The target is a stress responsive alpha-beta barrel domain protein from Verrucomicrobiota.

Target sequence: MLTHTVIFRTRRADKVALIREGLETLRNIEGVAFFHCGEPAPSPRPVVDDFFDCALVVAFEDDEAGLKRYSEHPIHVKFVEDYLKPAEGKLLVYDIKNFQK

Starting binder: NTVTYSEDEYEFEIVVRLEGVSKETAKEIASDLWVNLEMDDASIAYEWDGSWVLTLRKEKGGESVEDVAQQMREYLAAR

Predicted starting complex, target first:
Amino acid sequence: MLTHTVIFRTRRADKVALIREGLETLRNIEGVAFFHCGEPAPSPRPVVDDFFDCALVVAFEDDEAGLKRYSEHPIHVKFVEDYLKPAEGKLLVYDIKNFQK
Amino acid sequence: NTVTYSEDEYEFEIVVRLEGVSKETAKEIASDLWVNLEMDDASIAYEWDGSWVLTLRKEKGGESVEDVAQQMREYLAAR
């Protein structure tokens, strides 16, 4: 299994809603094992990094093949062009696979 | 508090180390520097010694990194 975690930030505070709207469209991409998107859950704990605007977590049973299929999906292409770029979104990405034996 | 920087031919990076501030204050400072000095990106990290490290980045566009770093020092002093 591969888990794809993306943290979104933008200098454009007025464009956070645009990123949020775009993330909800990604929910329509089929063939994923898990999809969750949302906003920070604020925490007073210093170790919790809540300095971001939006995030998503998506997982694929077929690892890199699933991530490629998702990334190339027309909905994902539209997300990048119509939501992320106009919002000046910056990304931090963590891809996680099962420990190797 | 310290403000240091590095640069290459395309961009510069300014690192702000804050001591004795809350998480909320560190986030406010990061956001203020990011927006008011028109930086391209900002991030924060909590260090084991209890300090906060803010990292601000910008593509070069004619201003000197030293001048931007000095504006950050002035912001911190006035706060």
């Amino acid at each position: 299994m591969l888990t794809h975690t993306v943290i979104f930030r933008t200098r454009r505070a007025d464009k956070v809603a645009l990123i949020r709207e775009g993330l909800e469209t990604l929910r329509n991409i089929e063939g994923v094992a898990f999809f969750h998107c949302g906003e920070p859950a604020p925490s007073p704990r210093p170790v919790v990094d809540d300095f971001f605007d939006c995030a998503l977590v998506v997982a694929f049973e077929d690892d890199e093949a699933g991530l490629k299929r998702y990334s190339e999906h027309p909905i994902h292409v539209k997300f990048v062009e119509d939501y992320l770029k106009p919002a000046e979104g910056k990304l931090l990405v963590y891809d996680i696979k099962n420990f190797q034996k | 508090n310290t403000v240091t920087y590095s640069e290459d031919e395309y961009e510069f990076e300014i690192v702000v180390r804050l001591e004795g501030v809350s998480k909320e204050t560190a986030k406010e400072i990061a956001s203020d520097l990011w927006v008011n000095l028109e930086m391209d990106d900002a991030s924060i990290a909590y260090e084991w010694d209890g300090s906060w490290v803010l990292t601000l980045r910008k593509e070069k566009g004619g201003e000197s990194v030293e001048d931007v770093a000095q504006q950050m020092r002035e912001y911190l002093a006035a706060r």

All structures and binding effects here are computed predictions; none is measured.

## Round 1

Once the binder edits Lys27 to Leu, Ala30 to Gln and Glu38 to Gln are made, the predicted grip is looser than that of the incumbent, the best design so far. Lys27 and Ala30, on helix 1, rest against target Phe51, while the loop backbone at Glu38 hydrogen-bonds to target Arg11. Leucine cannot keep Lys27's salt bridge to target Asp50, a possible cause, but the variant's placement is uncertain. The starting design stays.

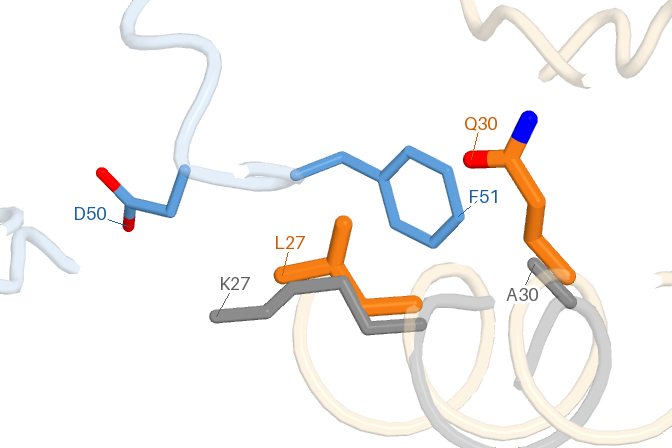
Lys27 to Leu and Ala30 to Gln near target Asp50 and Phe51, with old side chains gray, new ones orange and target residues blue. Dashes in these pictures mark polar contacts in a single prediction; a bond that most other predictions lack is treated as absent in the text.

## Round 2

Taken alone, the Met39 to Val variant may well bind less tightly than the incumbent, by prediction. This loop residue hydrogen-bonds to target Arg11 through its backbone. Valine's branching could restrict the loop, though no reliable bound structure confirms this. Met39 stays.

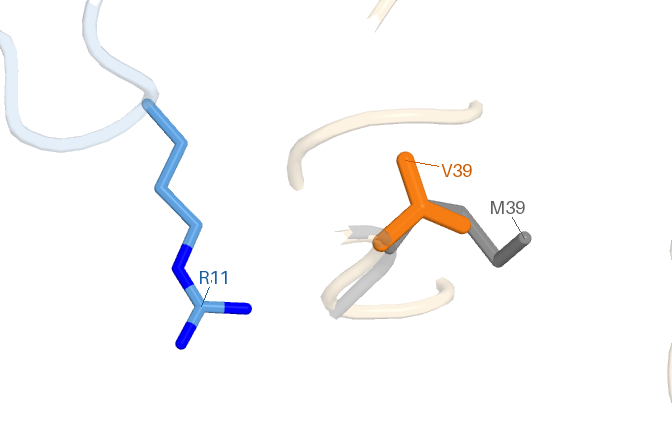
Met39 to Val near target Arg11.

## Round 3

With Lys23 to Arg, Ser31 to Trp and Asp40 to Glu, predicted binding weakens sharply. Lys23, on helix 1, hydrogen-bonds to the backbone of target Ser43, Arg45 and Val48 and pairs with target Asp50. Ser31 only grazes target Phe51, as Asp40 does target Lys90. Arginine's broad tip may not fit where lysine's compact amine does, but the new contacts are unresolved. The edits are dropped.

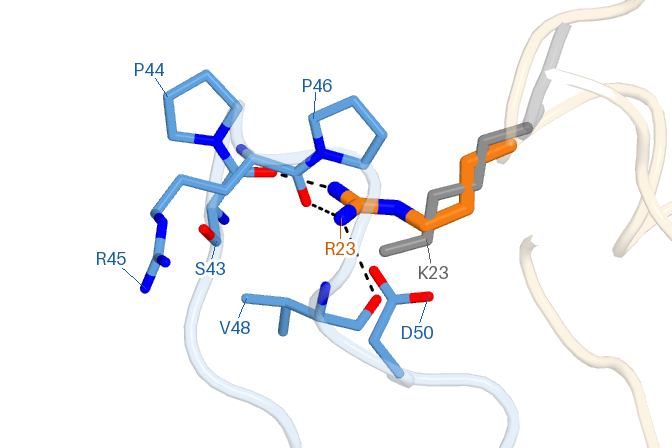
Lys23 to Arg beside target Ser43 to Pro46, Val48 and Asp50.

## Round 4

For Ala42 to Glu, the predicted change in binding is a large decrease. Ala42, on strand 3, makes a backbone hydrogen bond to target Arg9. The variant finds no dependable placement, perhaps because a long, charged side chain hinders the backbones' close approach. Alanine stays.

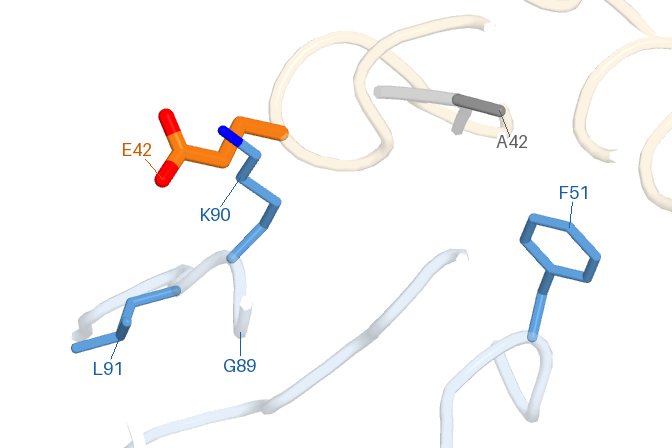
Ala42 to Glu, overlaid on the earlier pose, near target Phe51, Gly89, Lys90 and Leu91.

## Round 5

If the binder is given Ala30 to Gln, Ser31 to Glu and Asp41 to Asn, it is expected to bind worse. The helix edits put longer polar groups beside target Phe51. Asp41, on strand 3, lies against target Lys90 and forms a salt bridge with target Arg9, which neutral asparagine cannot make. Either effect could matter, and the pose is unsettled. Nothing carries forward.

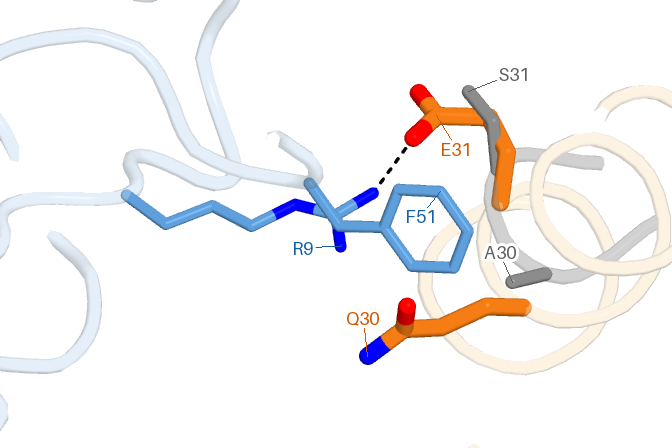
Ala30 to Gln and Ser31 to Glu near target Arg9 and Phe51.

## Round 6

Carrying Lys23 to Gln, Glu38 to Gln and Ile44 to Met, the binder is predicted to bind far worse than the incumbent. Glutamine lacks Lys23's charge for target Asp50, and methionine reshapes strand 3's contact with target Phe51. The loop edit's part is unclear, as is the bound arrangement. The incumbent holds.

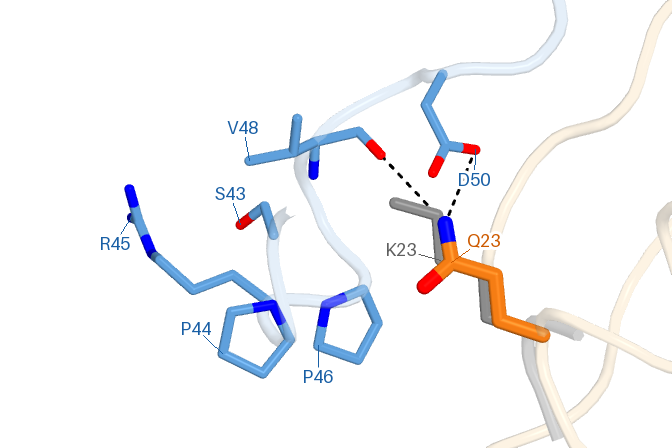
Lys23 to Gln beside target Ser43 to Pro46, Val48 and Asp50.

## Round 7

Once Lys23 to Asn, Ala30 to Val and Ala42 to Glu are made, the modelled grip is much looser. Asparagine has neither lysine's reach nor its charge, and valine adds bulk beside target Phe51. No firm pose emerges, and Glu42 alone could explain the loss. The edits are discarded.

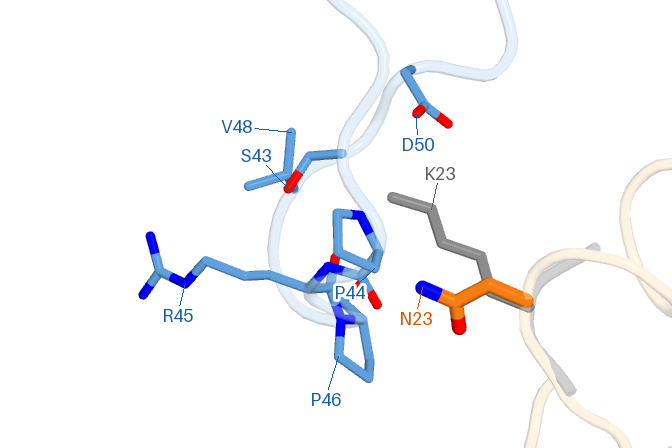
Lys23 to Asn, overlaid on the earlier pose, beside target Ser43 to Pro46, Val48 and Asp50.

## Round 8

On its own, the Ala42 to Gly variant is predicted to bind less tightly. Glycine could still hydrogen-bond to target Arg9, but its flexibility may loosen the strand, and the placement becomes doubtful. The position seems to need a side chain, though a small one. Alanine stays.

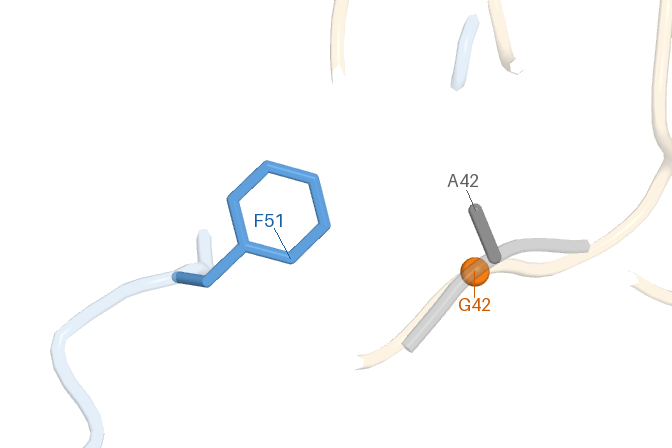
Ala42 to Gly near target Phe51.

## Round 9

With Ser31 to Tyr, Asp40 to Glu and Ala42 to Tyr, computed binding weakens greatly. The first two positions contact the target only lightly. A ring at 42 plausibly obstructs the backbone bond to target Arg9, but the edits are not separated and the complex is poorly defined. None is kept.

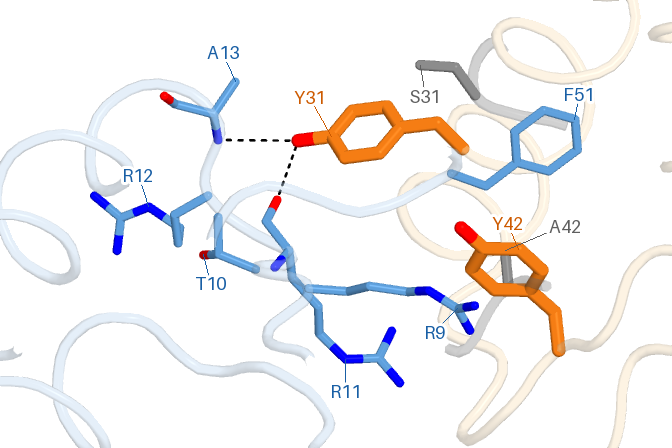
Ala42 to Tyr and Ser31 to Tyr near target Arg9 to Ala13 and Phe51.

## Round 10

For Trp34 to Ser, Ala42 to Glu and Trp52 to Tyr, the forecast is a decrease in binding. Trp34, on helix 1, lies across target Arg9, Thr10, Arg11 and Phe51; Trp52, on strand 4, meets target Pro46. Both shrink, and the new pose is uncertain. The contacts do not explain why the loss is milder than with Glu42 alone. The incumbent remains.

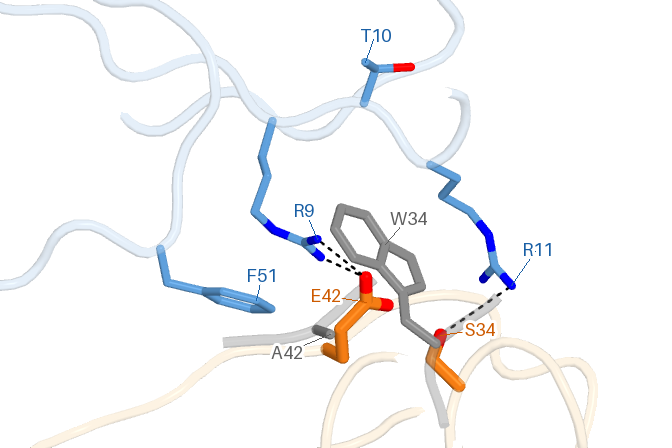
Trp34 to Ser and Ala42 to Glu near target Arg9 to Arg11 and Phe51.

## Round 11

If given Lys27 to Arg, Met39 to Gln and Ile44 to Val, the binder is expected to bind far worse. Arginine keeps the charge facing target Asp50 but changes its shape, glutamine makes the loop by target Arg11 more polar, and valine offers target Phe51 less surface. Without a trustworthy pose, the cause stays open. All are dropped.

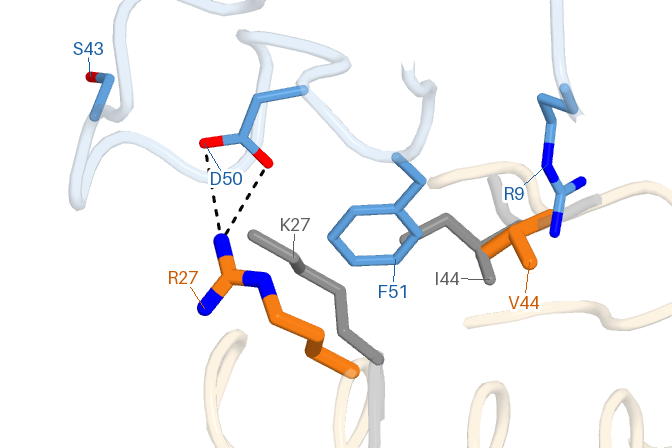
Lys27 to Arg and Ile44 to Val near target Arg9, Ser43, Asp50 and Phe51.

## Round 12

Carrying Val35 to Glu, Ser43 to Leu and Tyr46 to Lys, the binder has weaker predicted binding. Binder Val35, on helix 1, brushes target Arg11, and binder Ser43, on strand 3, brushes target Arg9 and Phe51. Tyr46 rests on target Pro46. Aromatic rings suit proline, so losing one may contribute, though the variant cannot be placed reliably. The starting design stays.

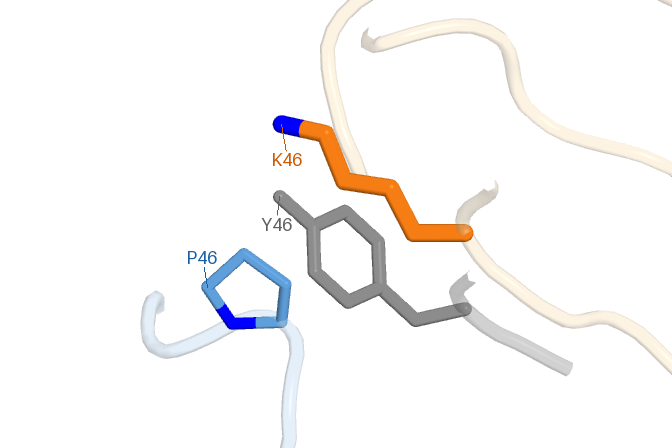
Binder Tyr46 to Lys near target Pro46.

## Round 13

Once Trp34 to Lys is made, the binder is predicted to grip far more tightly than the incumbent. The ring's broad packing gives way to hydrogen bonds with the backbone of target Thr10 and Arg11, despite the like charge of target Arg12 nearby. Binder Glu38 loses its bond to Arg11, but Met39 gains a backbone bond to Arg12, Asp40 settles against Arg11, and Glu11, on strand 2, pairs with target Lys90. This target loop apparently prefers a slender hydrogen-bond donor to a bulky ring. The variant becomes the incumbent.

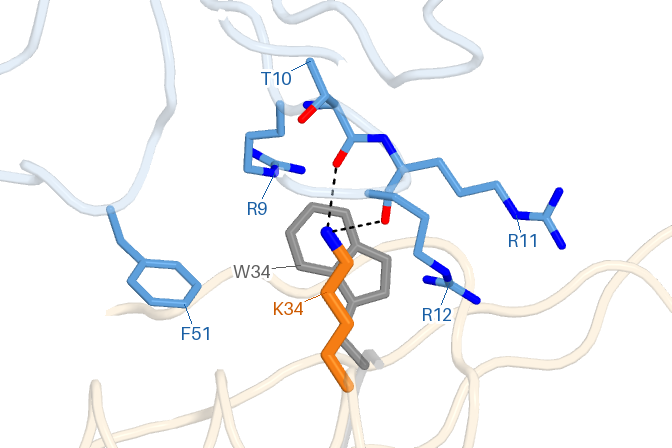
Trp34 to Lys near target Arg9 to Arg12 and Phe51.

## Round 14

Taken together, Glu11 to Asp, Lys23 to Leu and Ile44 to Asp are predicted to make binding far less tight. The binder's Asp11 has less reach toward target Lys90, leucine cannot reproduce Lys23's polar bonds, and Asp44 puts charge against target Phe51. Any could explain the loss, and no clear pose remains. The Lys34 design stays.

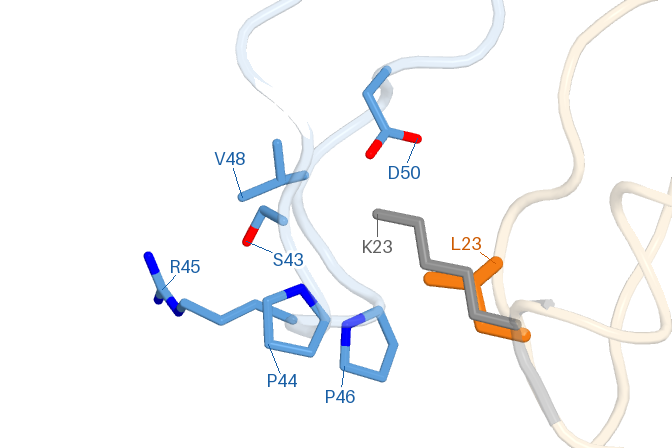
Lys23 to Leu, overlaid on the earlier pose, beside target Ser43 to Pro46, Val48 and Asp50.

## Round 15

With Ser31 to Arg, predicted binding holds about steady. The longer side chain leans on target Phe51, which serine only grazes, but the added contact brings no evident gain. The incumbent is unchanged.

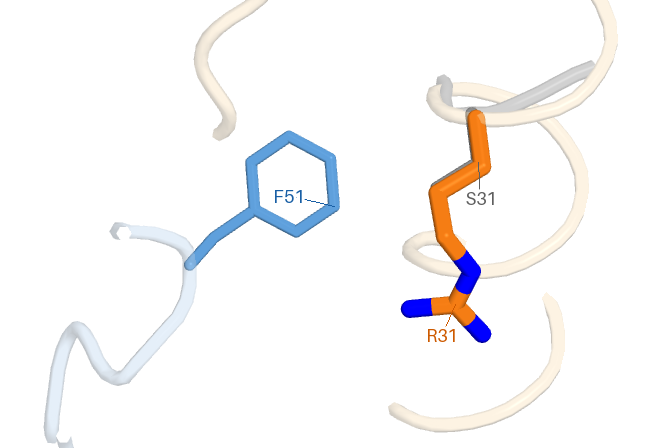
Ser31 to Arg near target Phe51.

## Round 16

For Ser31 to Arg, Trp48 to Glu and Glu59 to Lys, the predicted change in binding is an increase. Arg31 only skims target Phe51 here. Binder positions 48, in a loop, and 59, on strand 4, make no lasting target contact before or after, so contacts do not explain the gain. Since Arg31 alone changes little, the other edits or the combination may be responsible. All three are kept.

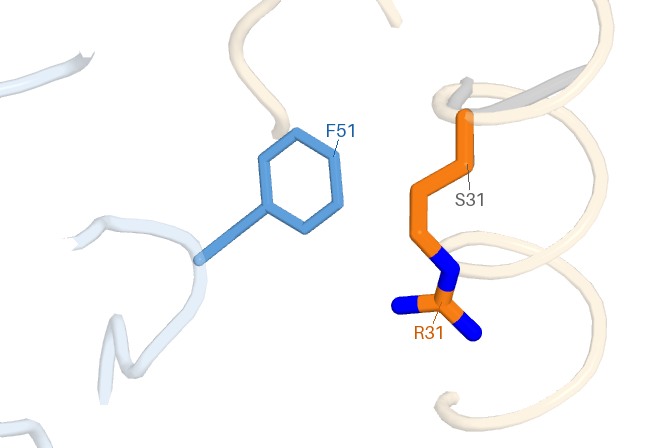
Ser31 to Arg near target Phe51.

## The resulting design

The best design carries Arg31, Lys34, Glu48 and Lys59. Its interface is modelled with confidence, and its predicted binding is far better than the starting design's.

Final binder: NTVTYSEDEYEFEIVVRLEGVSKETAKEIARDLKVNLEMDDASIAYEEDGSWVLTLRKKKGGESVEDVAQQMREYLAAR

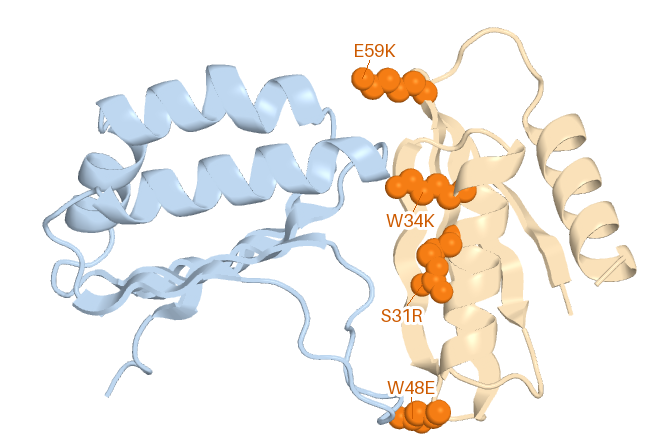
The final complex, with target pale blue, binder pale orange and side chains that differ from the start as orange spheres.

The predictions favor binder lysines at 34, bonding to the backbone of target Thr10 and Arg11; at 23, reaching the target loop around Arg45 and Asp50; and at 27, also pairing with Asp50. They favor acidic Asp40 and Asp41 opposite target Arg11 and Arg9, nonpolar Ala30 and Ile44 against target Phe51, and aromatic Tyr46 and Trp52 against target Pro46. Met39 and Ala42 supply backbone bonds to target Arg12 and Arg9.

Single edits give the firmest advice: prefer lysine to tryptophan at 34, and avoid valine at 39 and glutamate or glycine at 42. Replacing Lys23 also looks risky, since every variant doing so is predicted to bind far worse, though each carries other edits too.